A proline near the N-terminus of the target, a bacterial plasmid stabilization protein, sat where an exposed strand edge met a hydrophobic patch, and the starting nanobody touched both. All structures and binding effects described here were predicted by a model, so experiments might show something different.

Target sequence: MPKLIPSKKFLEDIEKVRSNVVLRKNIAKTLNQLETNPLHPGLHLERIVNDPTAWSVRIDRRYRLSFDPCKLLPAGNPDWSDTIFLLRVLDHDDLYKNPR

Starting nanobody, numbered sequentially rather than by an antibody scheme: QVQLVESGGGVVQPGRSLRLSCAASGFGSLSFVTGWYRQAPGKQRELVASIDILPDTTNYADSVKGRFTISRDNSKNTMYLQMNSLKPEDTAVYYCATSVRVRSGRPSYWGQGTQVTVSS

Backbone model:
């Protein structure tokens, strides 16, 4: 199971949506899935092509979560036995413009 | 790896106040579940107060409810425990702790502790 370490920006992003109870529940569910079953198809795991190392997963229709794996397997996938650095929680369009 | 450093402990008379601080450094920030624990001589370590930012709840031990207030300031990567109306039974080493796991309330990182002594 990966260790999930939030960045300062990640925590700031969560603070900005603090009043959105549904989104906070969905973020918690997404993080639990990422921790326990990172290959779950509902995560819609994607590489962020205009960032050197970042990946995204889907929280809901509007929101995405970006992260930076600390280690990659030889095939280029995240090593899920290692640390995952949580980067952003943003609206889809914003995330892909500012994934860090 | 996160490093946690407590400060603000000391010796005070009953009825007085102290404010503990816990500064995080190293990789990342304070994690999703953060809290204060205490251990008095000859007793087990117990949870005093915690913050869970998902789904945004705070919890207090019954023995401190109404007297202690936990807070965090993510911009300073710091957590606080305001301790009012201190009693001799609050005497303990106080530890801050954080978890990197969403499912588990079990702390992953601990500070070294700060002594709080309440005596006349």
């Amino acid at each position: 199971m990966p260790k999930l370490i939030p960045s300062k920006k990640f925590l700031e992003d969560i603070e900005k949506v603090r009043s959105n109870v549904v989104l906070r529940k969905n973020i918690a569910k997404t993080l639990n899935q990422l921790e326990t079953n990172p290959l779950h198809p509902g995560l819609h795991l994607e590489r962020i092509v205009n960032d050197p190392t970042a990946w995204s997963v889907r929280i809901d229709r509007r929101y995405r979560l970006s992260f930076d794996p600390c280690k990659l397997l030889p095939a280029g996938n995240p090593d899920w036995s290692d640390t995952i650095f949580l980067l952003r929680v943003l609206d889809h369009d914003d995330l892909y413009k500012n994934p860090r | 790896q996160v490093q946690l450093v407590e400060s603000g402990g000391g010796v005070v008379q009953p009825g007085r106040s102290l404010r503990l601080s816990c500064a995080a450094s190293g990789f990342g920030s304070l994690s999703f579940v953060t809290g204060w624990y205490r251990q008095a001589p000859g007793k087990q370590r117990e949870l005093v107060a915690s913050i869970d930012i998902l789904p945004d709840t705070t919890n207090y031990a019954d023995s401190v409810k109404g007297r202690f207030t936990i807070s965090r300031d993510n911009s300073k990567n710091t957590m606080y425990l305001q301790m009012n109306s201190l009693k001799p039974e609050d005497t303990a080493v106080y530890y801050c702790a954080t978890s990197v796991r969403v499912r588990s309330g079990r702390p992953s990182y601990w500070g070294q502790g700060t002594q709080v002594t309440v005596s006349s």

In CDR1, Ser29 made a backbone hydrogen bond with that proline, Pro6, while Phe32 lay against target Pro6, Phe10, Leu31 and Leu86. In CDR2, Leu54 rested on target Ile14, Arg24, Ile27 and Ala28, and Asp56 paired with target Arg18 and Arg24. CDR3 reached the target's N-terminus and the helix carrying Glu35. Each mutant was made from the best design so far, called the parent, and compared with it.

The first mutant, F32P in CDR1 with I53V in CDR2, was less likely to bind, by the model. It could not be placed on the target with confidence. Binder Ile53 had only grazed the target, whereas Phe32 had covered the hydrophobic patch. Proline removes the aromatic ring and constrains the backbone, which made it the likelier cause, although the swaps were not separated.

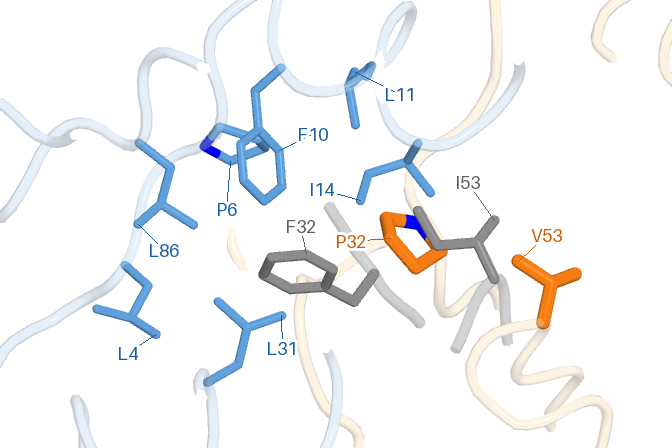
F32P and I53V near target Pro6, Phe10, Leu11 and Leu31, with old side chains gray, new ones orange and target residues blue. Each close-up shows one of several predicted models, with close polar atoms joined by dashes; the text goes by what most predictions agree on, which may be fewer bonds.

Pairing S31G in CDR1 with R101S in CDR3 was expected to help. Binder position 31 brushed target Pro6 both before and after. Where Arg101 had leaned on target Glu35, Ser101 hydrogen-bonded to it, and binder Val100 gained a backbone hydrogen bond with Leu4 on the target strand. Smaller side chains may have let the loops settle better. This mutant became the parent.

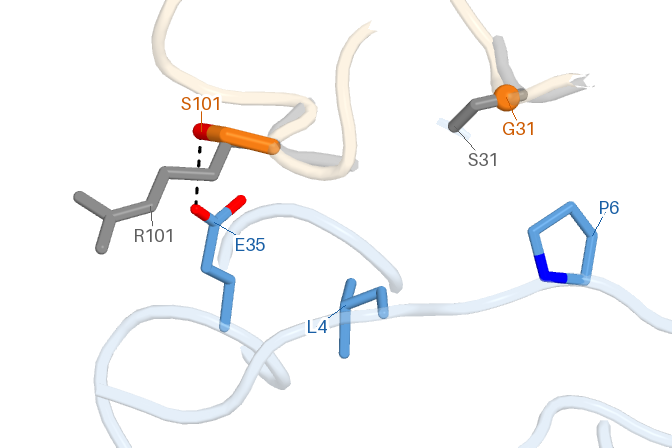
R101S and S31G with target Leu4, Pro6 and Glu35.

D56G in CDR2, together with the reversal S101R, was expected to hurt. Arg101 formed a salt bridge with target Glu35 and reached Met1 and Pro2, but Gly56 gave up the aspartate's salt bridge with target Arg24, and binder Phe27 came off target Ile5. The gains in CDR3 apparently did not cover the losses.

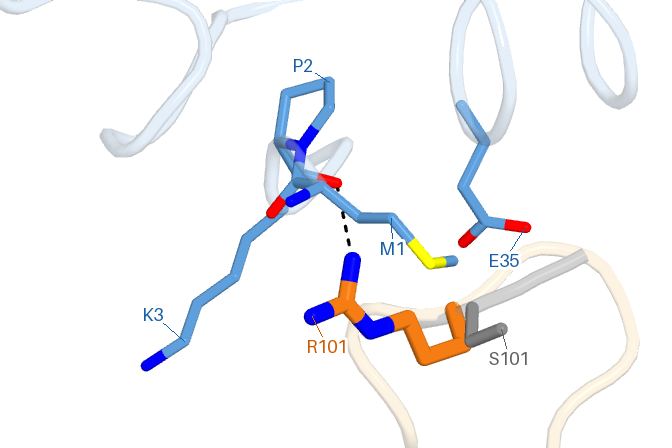
S101R with target Met1, Pro2 and Glu35.

With L30W in CDR1 and L54I in CDR2, the model made binding less likely. Trp30 only skimmed target Pro6 despite its size, and Ile54 traded target Arg24 for Ala28. The backbone bonds from binder Ser29 and Val100 to the target strand both disappeared, suggesting that the nanobody had shifted.

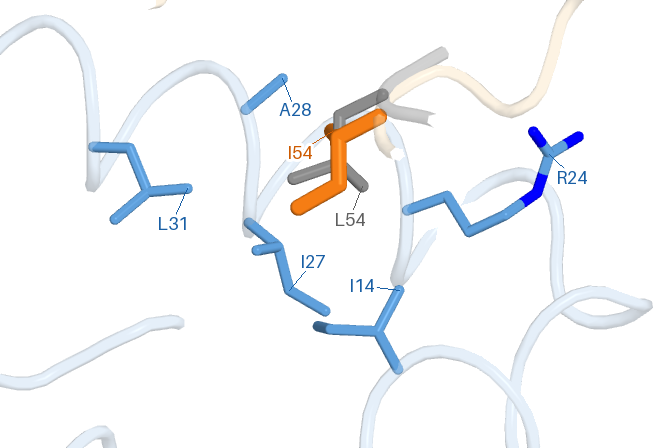
L54I among target Ile14, Arg24, Ile27 and Ala28.

The CDR3 swaps S101K and R103T were expected to hurt. Lys101, though opposite in charge to target Glu35, hardly met it and lost the serine's hydrogen bond. Thr103 kept target Asn32 but lacked the arginine's contacts with Met1 and Glu35. The same backbone bonds to the strand went missing.

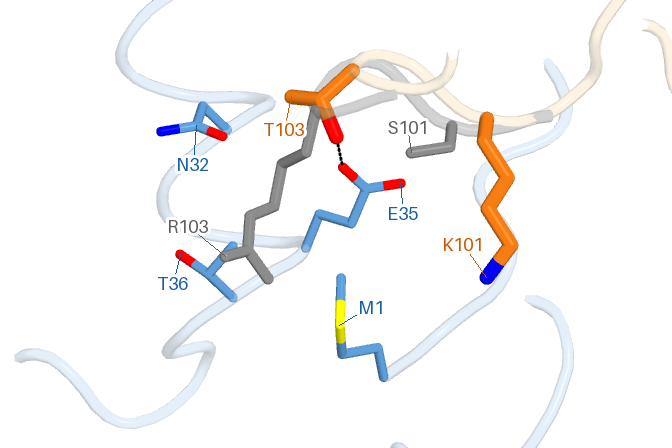
R103T and S101K with target Met1, Asn32 and Glu35.

The mutant carrying I53V and L54I was less likely to bind than the parent, by the model. Val53 stayed marginal, and Ile54 kept the leucine's partners while adding target Ala28. Binder Val100, however, lost its bond to target Leu4, which may have outweighed the extra packing.

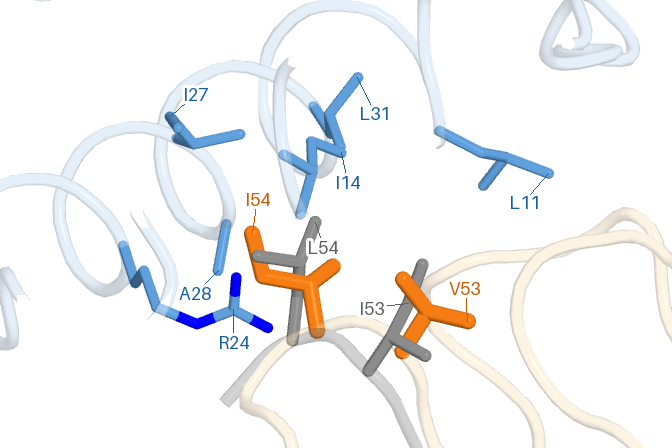
L54I and I53V with target Leu11, Ile14, Arg24 and Ile27.

On its own, G31V was expected to hurt badly. Gly31 had made only glancing contact with target Pro6, yet with valine the model found no reliable binding position. A branched side chain may have crowded this spot or disfavored the backbone shape of CDR1.

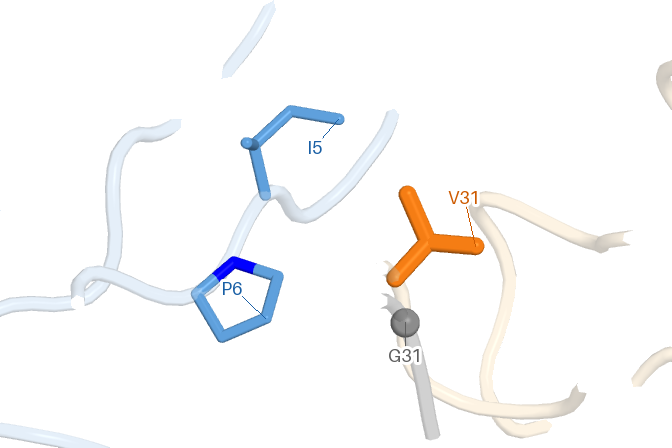
G31V beside target Ile5 and Pro6.

S101Y left the predicted chance of binding about unchanged. The ring spread over target Met1, Lys3 and Glu35, but the serine's hydrogen bond was gone, as was the packing of binder Arg103 against Glu35. Added surface seemed to balance those losses, and the parent kept Ser101.

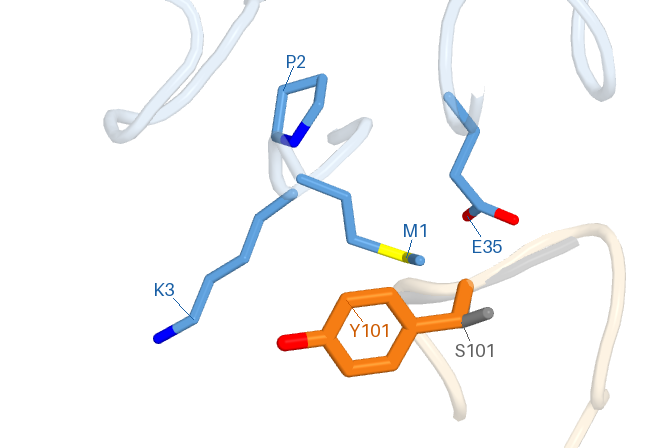
S101Y with target Met1, Lys3 and Glu35.

Swapping in S29N and F32N made binding less likely, by the model. Binder Asn29 lost the serine's hydrogen bonds to target Pro6, and binder Asn32 found no lasting partner, as might be expected of a small polar group facing a greasy patch. CDR3 also rearranged, with Val102 replacing Val100 as the backbone partner of target Leu4.

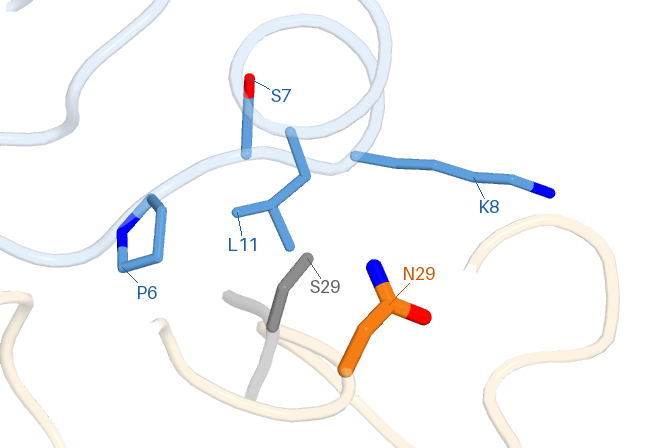
S29N with target Pro6, Ser7 and Lys8.

L30V with L54I was expected to hurt. Val30 remained peripheral, and Ile54 exchanged target Arg24 for Ala28. The strand bonds survived and some packing was gained, so the contacts gave no clear explanation. Every mutant containing Ile54 had fallen behind, but each also carried another swap.

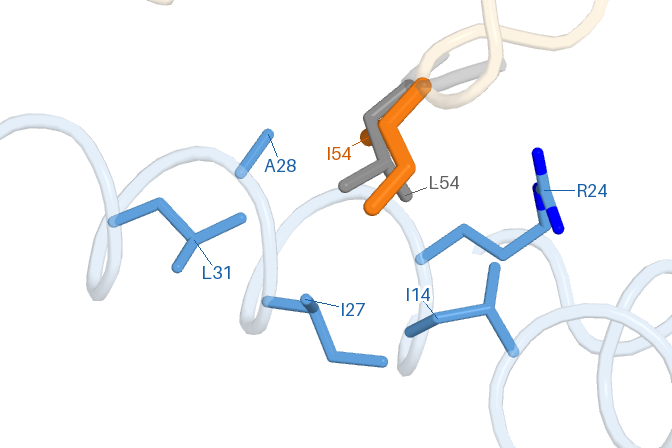
L54I with target Ile14, Arg24, Ala28 and Leu31.

The single swap F32H lowered the modelled likelihood of binding. Histidine retained target Leu31 but lost Pro6, Phe10 and Leu86, and binder Leu54 slipped off target Ile14. A ring alone appeared insufficient: the patch seemed to prefer the larger, nonpolar phenylalanine.

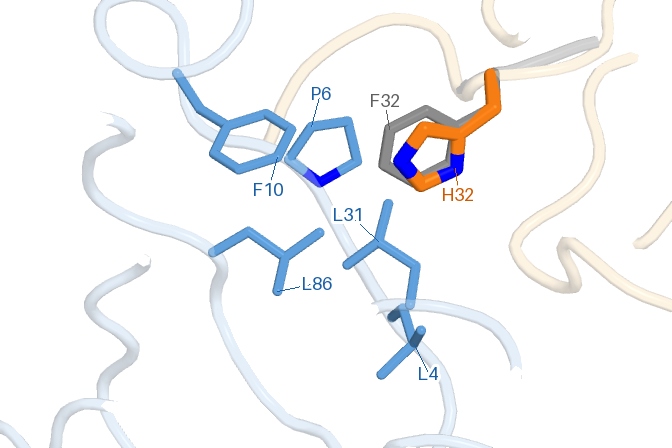
F32H among target Pro6, Phe10, Leu31 and Leu86.

S99T and G105S, both in CDR3, made the nanobody far more likely to bind, by the model. Neither position held a consistent target contact before or after, so the contacts did not explain the gain. Threonine and serine allow less backbone freedom than the residues they replaced and might have steadied the loop. Both swaps passed into the new parent.

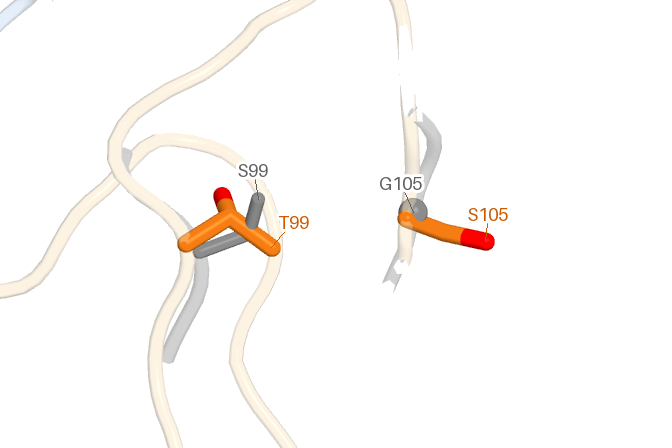
S99T and G105S, with no target residue near enough to draw.

In CDR2, P55E was expected to help. Glu55 only brushed target Arg24 and formed no salt bridge. The backbone hydrogen bond to Arg24 moved from binder position 55 to Leu54, whose packing shifted from Arg24 to target Ala28 and Leu31. Removing the proline perhaps let the leucine seat better on the helix. This mutant took over as parent.

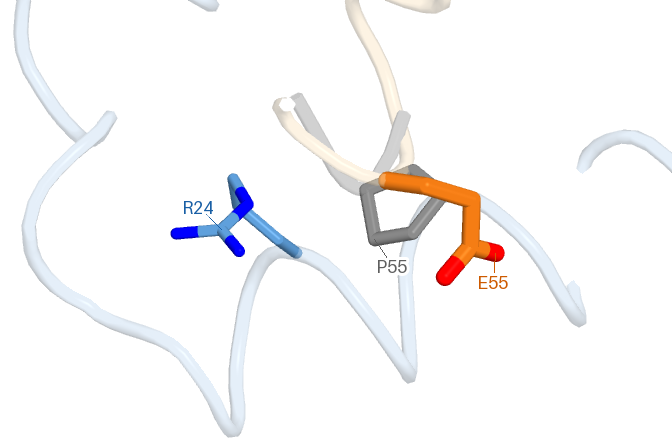
P55E beside target Arg24.

Combining D56W with V100E left binding far less likely, by the model. Trp56 lay across target Glu15, Arg18 and Arg24 but sacrificed the aspartate's salt bridge, which in this parent went to Arg18. Glu100 gained a salt bridge with target Lys3 and lost the backbone bond to Leu4. Binder Ser29 and Leu54 also lost backbone bonds, and the new side-chain contacts seemed poor compensation.

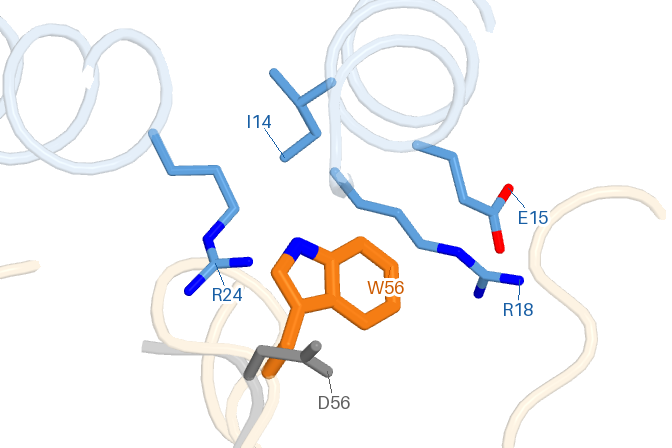
D56W with target Glu15, Arg18 and Arg24.

The reversal G31S was expected to hurt. Serine made only faint contact with target Leu4 and Pro6, while binder Ser29 stopped packing against Pro6 and binder Tyr109 lost a hydrogen bond to target Lys3. Taken with the valine result, this suggested that position 31 did best without a side chain.

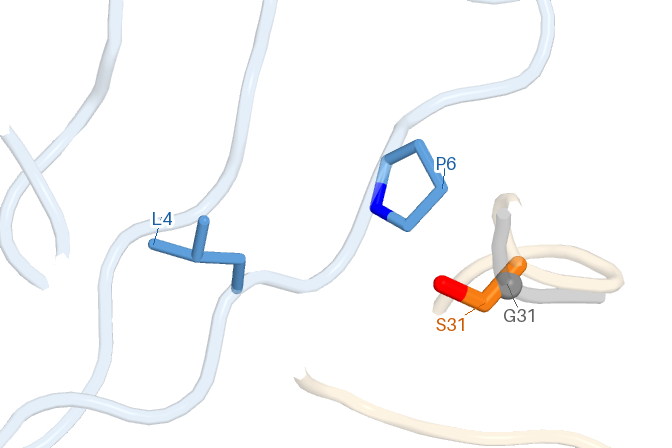
G31S near target Leu4 and Pro6.

With S101N, the model judged binding much less likely. Asn101 still hydrogen-bonded to target Glu35, but binder Val102 left target Leu4, and binder Arg103 lost target Met1 and Thr36. Size alone was an unlikely reason, since tyrosine had been tolerated in an earlier parent. Asparagine may instead have disturbed its neighbors in the loop.

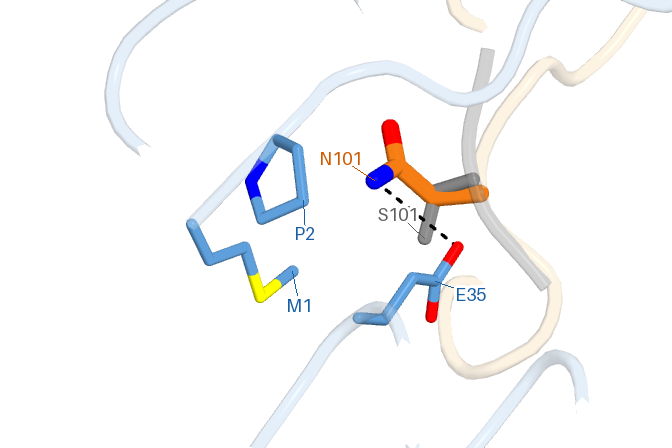
S101N with target Met1, Pro2 and Glu35.

F27S in CDR1 and D56S in CDR2 were together expected to hurt severely. Phe27 had covered target Ile5, Cys70 and Phe85, whereas serine scarcely reached Phe85. Ser56 lost the salt bridge with target Arg18, and binder Glu55 ended up near the like-charged target Glu15. Either swap could have driven the decline.

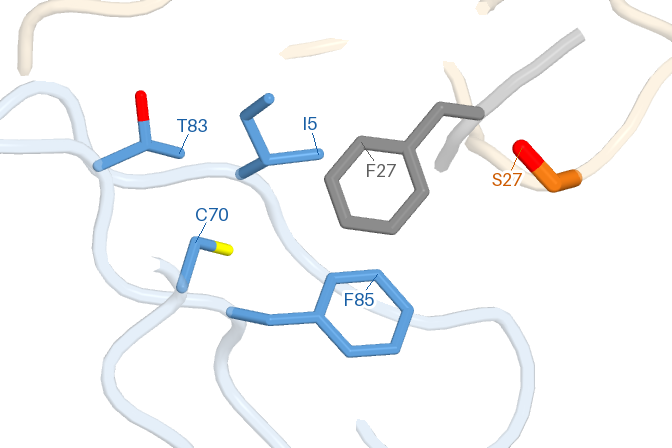
F27S with target Ile5, Cys70 and Phe85.

The best design was therefore the parent carrying S31G, P55E, S99T, R101S and G105S. By the model it was far more likely to bind than the starting nanobody, and its interface was predicted with confidence.

Final sequence: QVQLVESGGGVVQPGRSLRLSCAASGFGSLGFVTGWYRQAPGKQRELVASIDILEDTTNYADSVKGRFTISRDNSKNTMYLQMNSLKPEDTAVYYCATTVSVRSSRPSYWGQGTQVTVSS

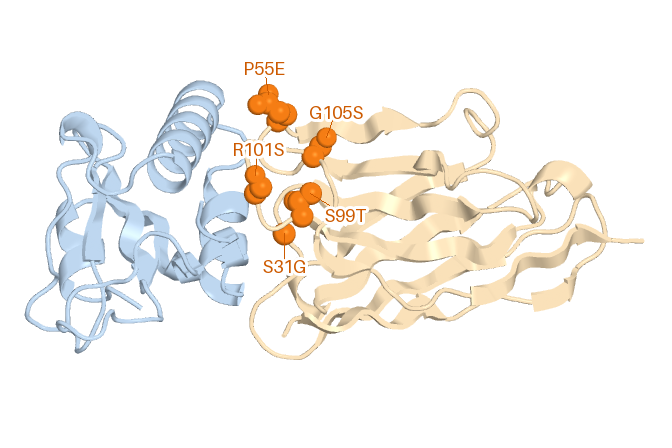
The final complex, with the target pale blue, the nanobody pale orange and side chains that differ from the start as orange spheres.

The predictions favored a binder that hydrogen-bonded along the target's N-terminal strand, through the backbones of Ser29 to target Pro6 and Val100 to target Leu4. Around that strand they favored nonpolar side chains: Phe32 on the patch around target Phe10, Phe27 against target Ile5 and Phe85, and Leu54 on the helix at target Ala28 and Leu31. Polar contacts completed the interface, with acidic Asp56 facing target Arg18, and small Ser101 and long Arg103 engaging target Glu35 and its surroundings. Binder Gly31, Glu55 and the Thr99 and Ser105 pair were preferred despite little direct contact, possibly for the loop shapes they allowed.

The predictions argued most directly against serine or valine at binder position 31, histidine at 32 and asparagine at 101. On the weaker evidence of paired swaps, they also discouraged isoleucine at 54, the removal of Phe27, Asp56 or Arg103, and new side-chain contacts that came at the cost of backbone bonds to the target strand.